A binder for this site on the protein MIX23 faces a mixed chemical problem. The helical surface sets long, charged side chains beside polar and hydrophobic ones, so a partner must cover the greasy parts without stranding a charge. All structures here are models, and every binding outcome is a prediction drawn from them rather than a measurement.

Target: MAAPSNQQYLPCDDFMKFQDALKKLRLIDDRIVHALNTTIPTQSFRDKVNVTSECKRLYEEMQISYDQRDKSIRHCIELVNDDVKKLRQRKLEAPDDVEVLRALRKEQTKLRLMQQEMSIEEVVKDRTLKVFYERCRDNYTPPAAPIVL

Starting design: NSSSSSSSSSDDVARIARRVLRMALNRVRDDADDDDDDDDDSDDARIRRYYEFIDEAIQILNRILEYYPDDEERNVLKRMLKFLERLLSSQ

Edits are always to the 91-residue binder. Residues numbered above 91 belong to the target, and lower-numbered target residues are identified as such.

## Position 59

What does Q59→K in helix 2 do? Predicted binding is essentially unchanged. Q59 only grazes the target's R112 and Q116, and lysine finds no lasting partner, suggesting a peripheral position. The starting design remains the current lead.

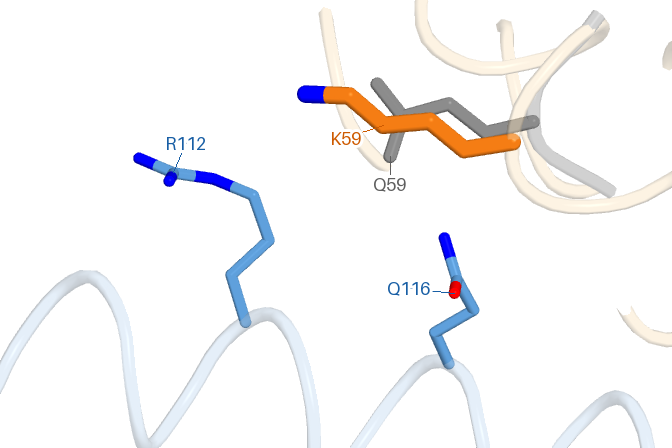
Q59→K near R112 and Q116, with the old side chain gray, the new one orange and target residues blue. These views use one predicted model apiece and draw its polar contacts as dashes; a bond that most other predictions lack is treated as absent in the text.

## Position 64

How does I64→W in helix 2 fare? It ranks worse and is dropped. Isoleucine rests against the target's V123, whereas the tryptophan variant cannot be placed reliably. The large ring may not fit between the helices.

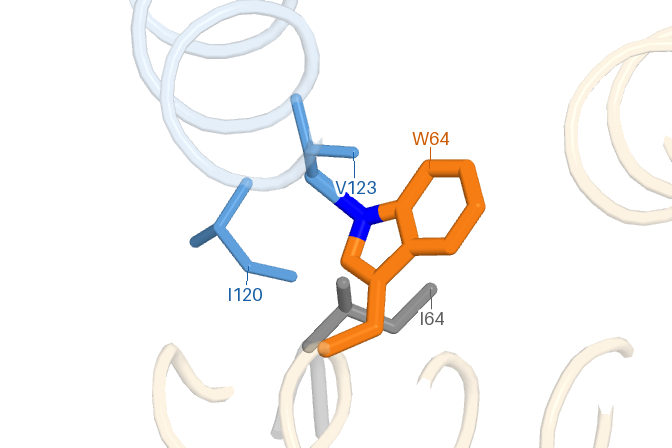
I64→W with the target's I120 and V123.

## Positions 12 and 33

What follows from D12→Q with D33→W, both in helix 1? The variant ranks about level, and neither edit is kept. Position 12 trades a salt bridge to K130 for a hydrogen bond and packing against K130 and R127, plausibly an even exchange. Position 33 stays uninvolved.

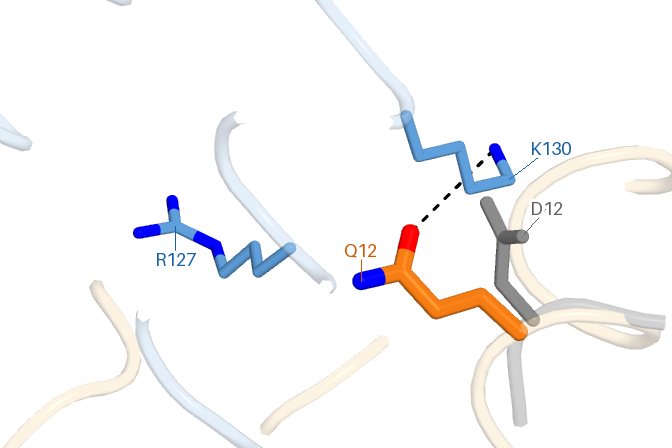
D12→Q with the target's R127 and K130, the old binder overlaid on the new pose.

## Positions 23 and 68

What about M23→R in helix 1 with Y68→F in the loop after helix 2? The pair is predicted to strengthen binding and joins the current lead. Methionine lies against S119 and V123, while arginine forms a salt bridge with E122. Phenylalanine settles against V123, which tyrosine only brushes, and against R127. Both charge pairing and hydrophobic cover could help, but neither edit is tested alone.

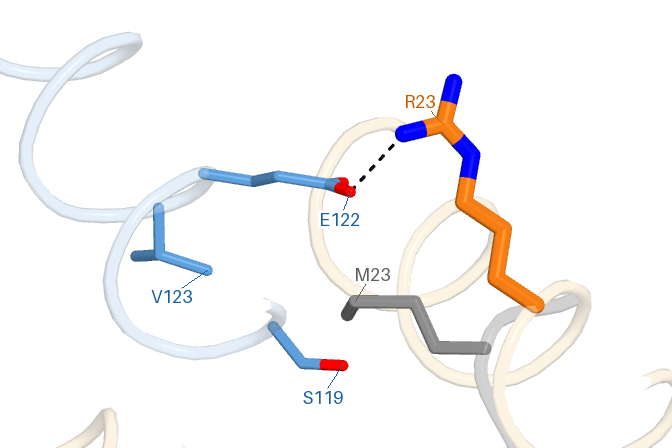
M23→R with the target's S119, E122 and V123.

## Positions 1 and 60

Where do N1→S at the terminus and I60→W in helix 2 leave the design? They put it far behind in the prediction and are discarded. Position 1 has no steady contact either way. Tryptophan keeps isoleucine's packing on Q116 and adds S119, so the contacts do not explain the loss. Its bulk is the likelier culprit, though the edits are not separated.

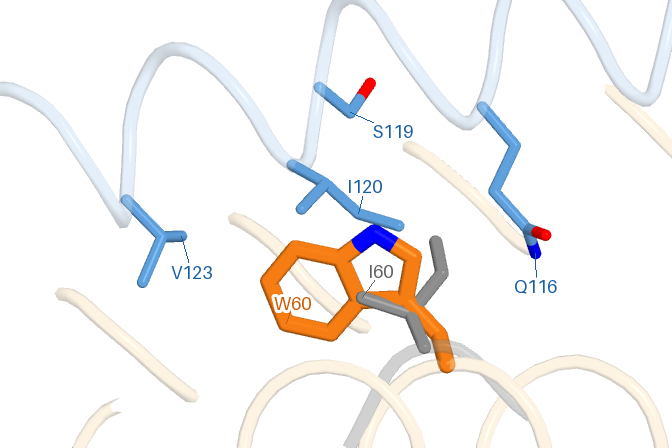
I60→W with the target's Q116, S119, I120 and V123.

## Position 67

What happens with Y67→S in helix 2? The variant ranks far worse, so tyrosine stays. Y67 packs against V124 and makes a backbone hydrogen bond with R127; serine yields no dependable binding arrangement. The ring probably supplies hydrophobic surface that serine cannot.

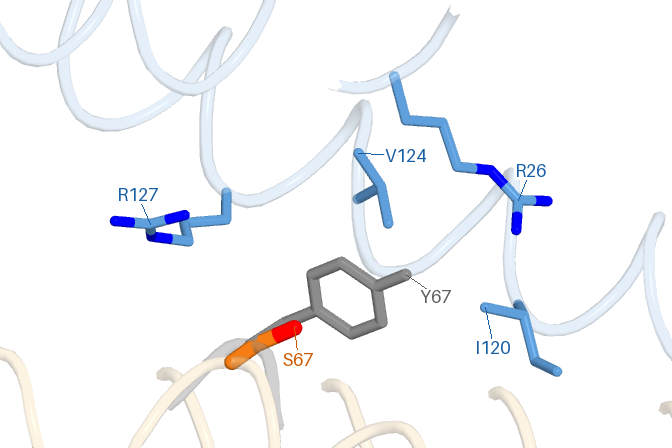
Y67→S with the target's R26, I120, V124 and R127.

## Position 3

Does S3→W in the N-terminal tail matter? It makes no real difference to the ranking and is not kept. Serine has no steady partner, while tryptophan reaches Y133 as the binder shifts. A contact from a presumably flexible tail may be worth little.

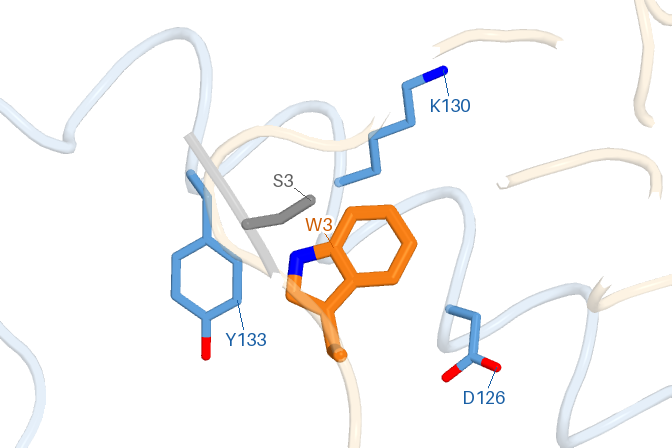
S3→W with the target's D126, K130 and Y133, the old binder overlaid on the new pose.

## Position 63

What is the effect of R63→Q in helix 2? It comes out ahead in the prediction and enters the current lead. Arginine forms a salt bridge with E117 but sits near the target's R26, another positive charge. Glutamine hydrogen-bonds to E117 and still packs on I120, so relief from repulsion may outweigh the lost ion pair.

The binder also shifts. Its R19 loses a salt bridge to D126, while its V28 and E52 engage R112 and its E56 meets L113.

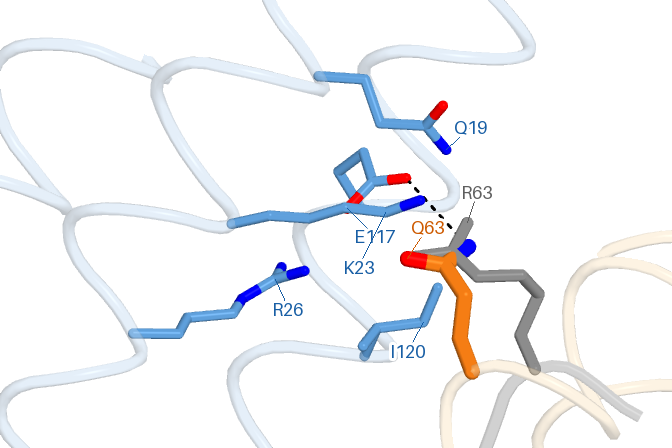
R63→Q with the target's Q19, K23, R26, E117 and I120.

## Position 24

How does A24→N in helix 1 compare? It is predicted to be very damaging and is rejected. Alanine packs against Q116, which asparagine scarcely reaches, and the binder's E52 and E56 lose their holds on R112 and L113, respectively. A small side chain probably lets the helices approach closely.

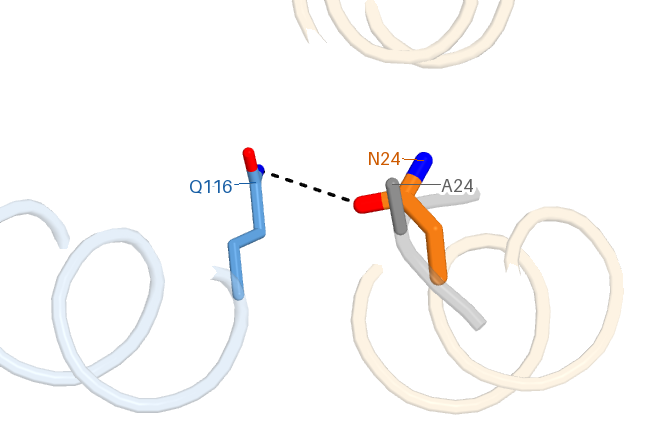
A24→N with the target's Q116.

## Position 56

What comes of E56→H in helix 2? The variant falls far behind in the prediction, and glutamate stays. E56 pairs with R112, packs on L113 and hydrogen-bonds to Q116. Histidine holds only Q116, and the shifted binder loses the salt bridge from its D34 to the target's R88. The missing negative charge is a likely cause.

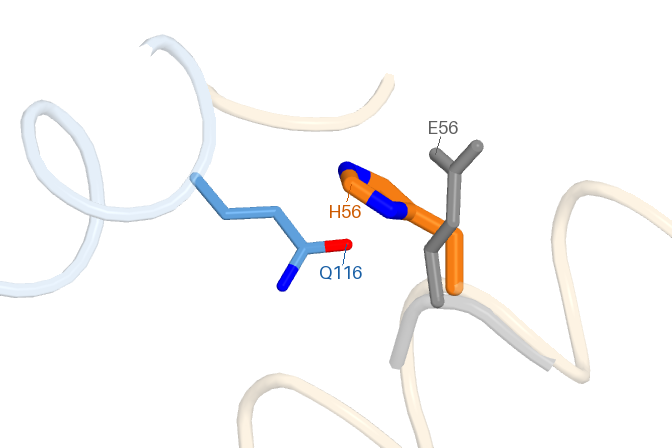
E56→H with the target's Q116, the old binder overlaid on the new pose.

## Position 60

How does I60→M in helix 2 perform? It ranks far worse and is set aside. Isoleucine packs on Q116, but methionine leaves the binder's placement uncertain. Taken with the tryptophan variant, this suggests that a compact, branched shape matters beyond hydrophobicity.

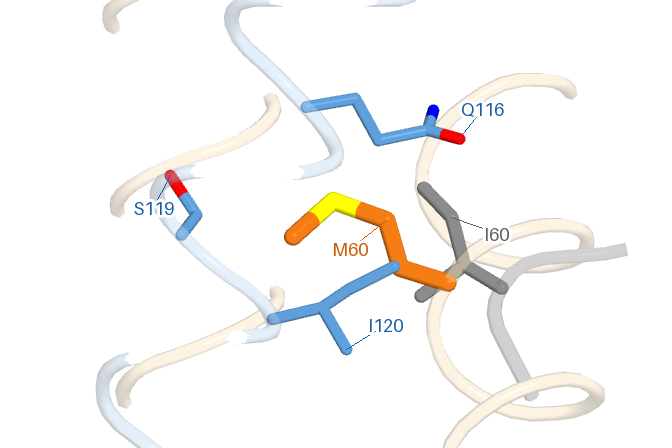
I60→M with the target's Q116, S119 and I120.

## Position 49

What does R49→M in helix 2 bring? It is predicted to weaken binding and is not kept. Arginine lies near the like charges of R105 and R112, while methionine has no steady contact. Removing repulsion should help, so these contacts do not explain the result. The cost may be indirect, since the binder's V28 leaves R112 and its E56 leaves L113 and Q116.

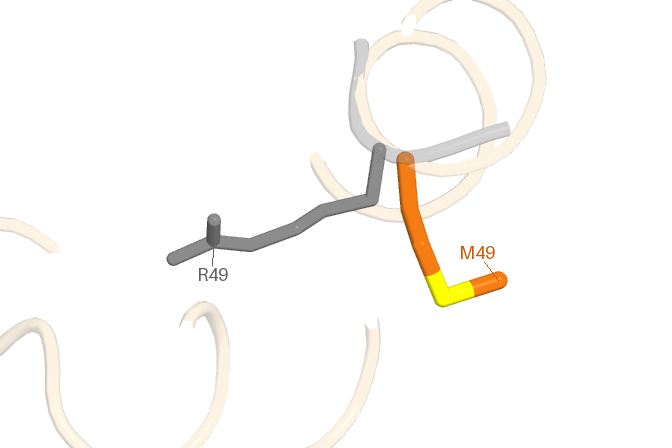
R49→M with no target residue close enough to draw, the old binder overlaid on the new pose.

## Position 27

Where does R27→Q in helix 1 land? It is predicted to be advantageous and joins the current lead. Arginine packs against R112 and Q115, and glutamine retains only R112. The gain plausibly comes from keeping that packing without bringing a positive charge to a basic patch.

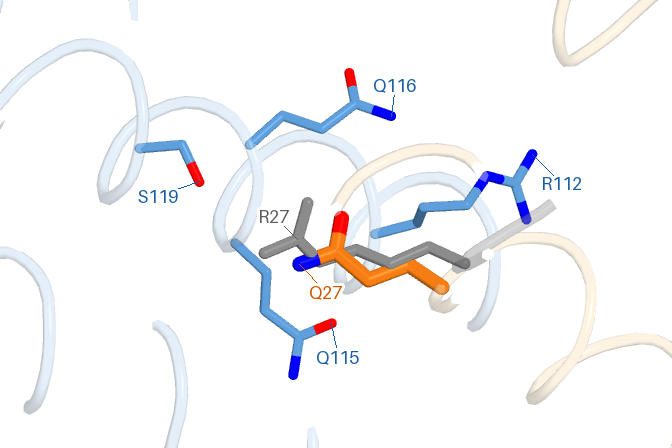
R27→Q with the target's R112, Q115, Q116 and S119.

## Positions 52 and 59

What do E52→I and Q59→N in helix 2 do together? They are predicted to be tolerated, with no gain, and are not kept. Isoleucine gives up glutamate's salt bridge and only skims R112, while position 59 remains unengaged. The binder's D31 and E56 may satisfy R112 well enough.

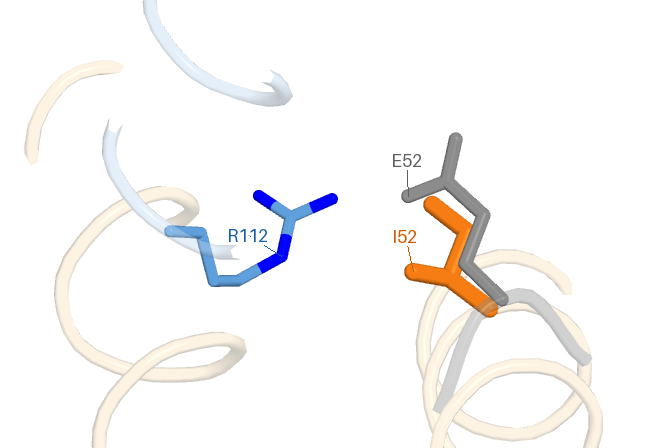
E52→I with the target's R112.

## Position 56 again

What results from E56→Y? The variant ranks far worse and is dropped. Tyrosine merely leans on R112, replacing glutamate's salt bridge and its contacts with L113 and Q116. The binder shifts, parting its R23 from E122. As with histidine, a ring seems a poor substitute for the acid.

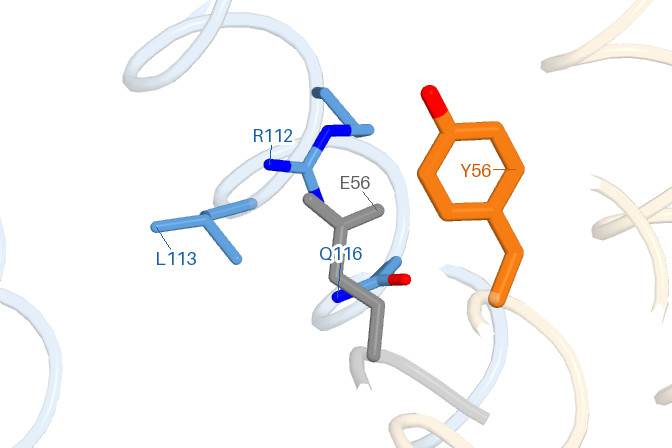
E56→Y with the target's R112, L113 and Q116.

## Position 64 again

What does I64→V change? It is predicted to weaken binding greatly, so isoleucine remains. Both side chains touch I120 and V123, but with valine the binder shifts, pulling its A24 from Q116 and its V28 and D31 from R112. Since tryptophan also ranks worse, this position appears to need a close match in size.

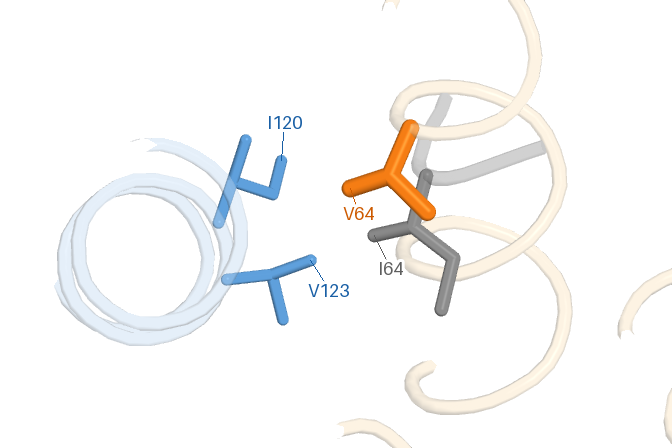
I64→V with the target's I120 and V123.

## Position 31

How does D31→N in helix 1 rank? It ranks far worse and is discarded. Aspartate forms a salt bridge with R112, while asparagine only brushes R112 and Q115. Helix 1 loses packing on S119, Q116 and R112 as the binder moves. The two side chains are similar in shape, which points to charge as the difference that matters.

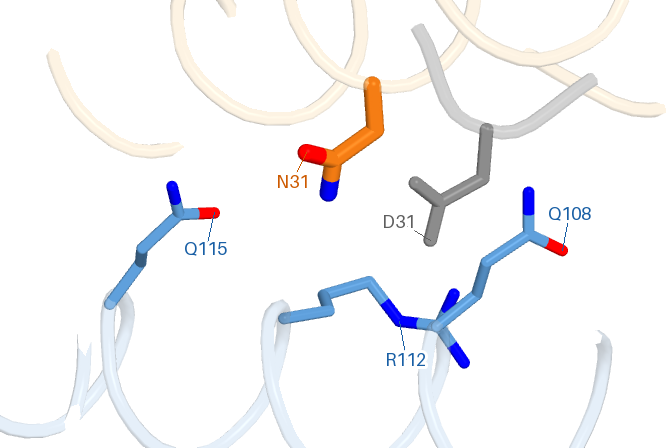
D31→N with the target's Q108, R112 and Q115.

## Position 55

Does D55→E in helix 2 have an effect? Predicted binding holds steady, and the current lead stands. Neither acid has a lasting target contact, so the extra length probably goes into solvent.

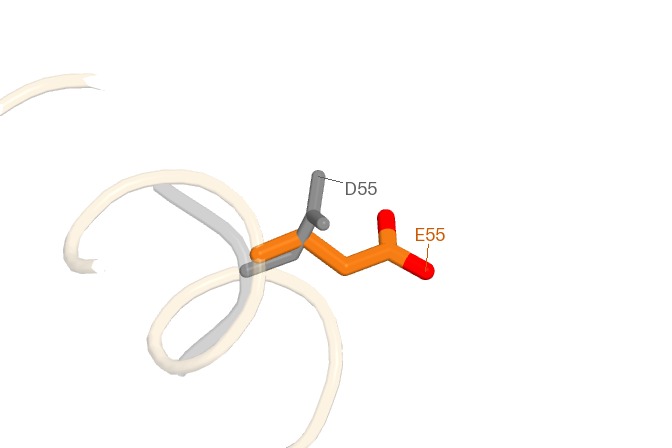
D55→E with no target residue close enough to draw.

## Positions 31 and 56

What happens when D31→N is combined with E56→D? The pair ranks worse and is not kept, though it loses less than D31→N alone. Asparagine again gives up the salt bridge to R112. The shorter acid at 56 keeps its own salt bridge to R112 and hydrogen bond to Q116, but loses L113. It may soften the damage, but it is never tested by itself.

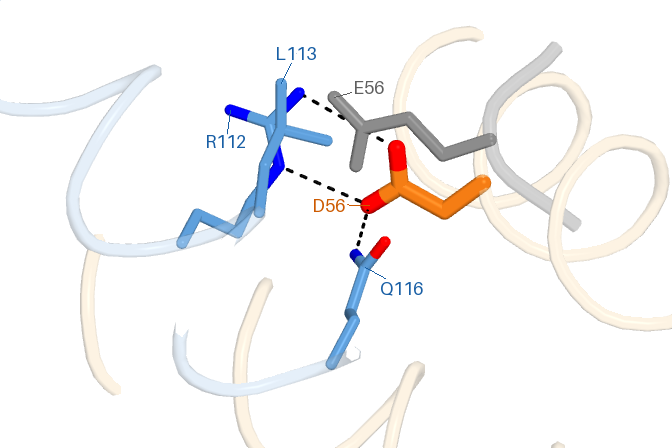
E56→D with the target's R112, L113 and Q116.

## What the target wants

The best design carries M23→R, R27→Q, R63→Q and Y68→F. It ranks far better than the start, and its modelled interface is confident.

Final design: NSSSSSSSSSDDVARIARRVLRRALNQVRDDADDDDDDDDDSDDARIRRYYEFIDEAIQILNQILEYFPDDEERNVLKRMLKFLERLLSSQ

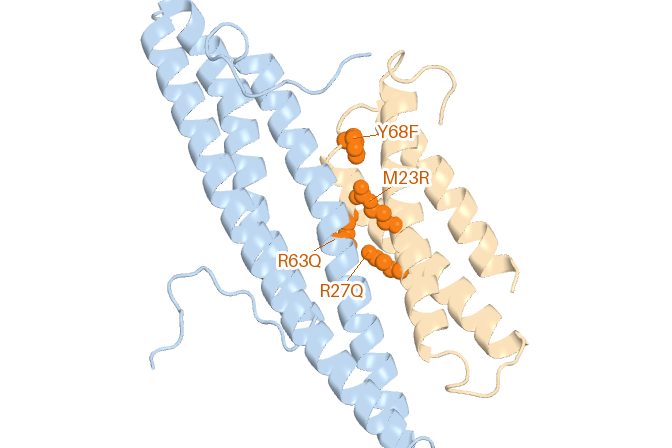
The final complex, with the target pale blue, the binder pale orange and side chains that differ from the start as orange spheres.

The predictions favor closely fitted hydrophobic side chains along the target's Q116, I120, V123 and V124: a small A24, isoleucine at 60 and 64, and an aromatic ring at 67. The binder's F68 on V123 and R23 beside E122 are favored as a pair.

Around the target's R112, they favor acids at binder positions 31 and 56, while the acid at 52 appears dispensable. Neutral glutamine ranks above arginine at 27 and 63, both near target arginines. In the final model, Q63 packs on I120 and hydrogen-bonds to the target's Q19. Removing positive charge is no universal rule, however, since R49 ranks above methionine.

The changes to avoid, by these predictions, are resizing the packed residues and neutralizing D31 or E56. The edits tried at binder positions 3, 12, 33, 55 and 59 offer little either way.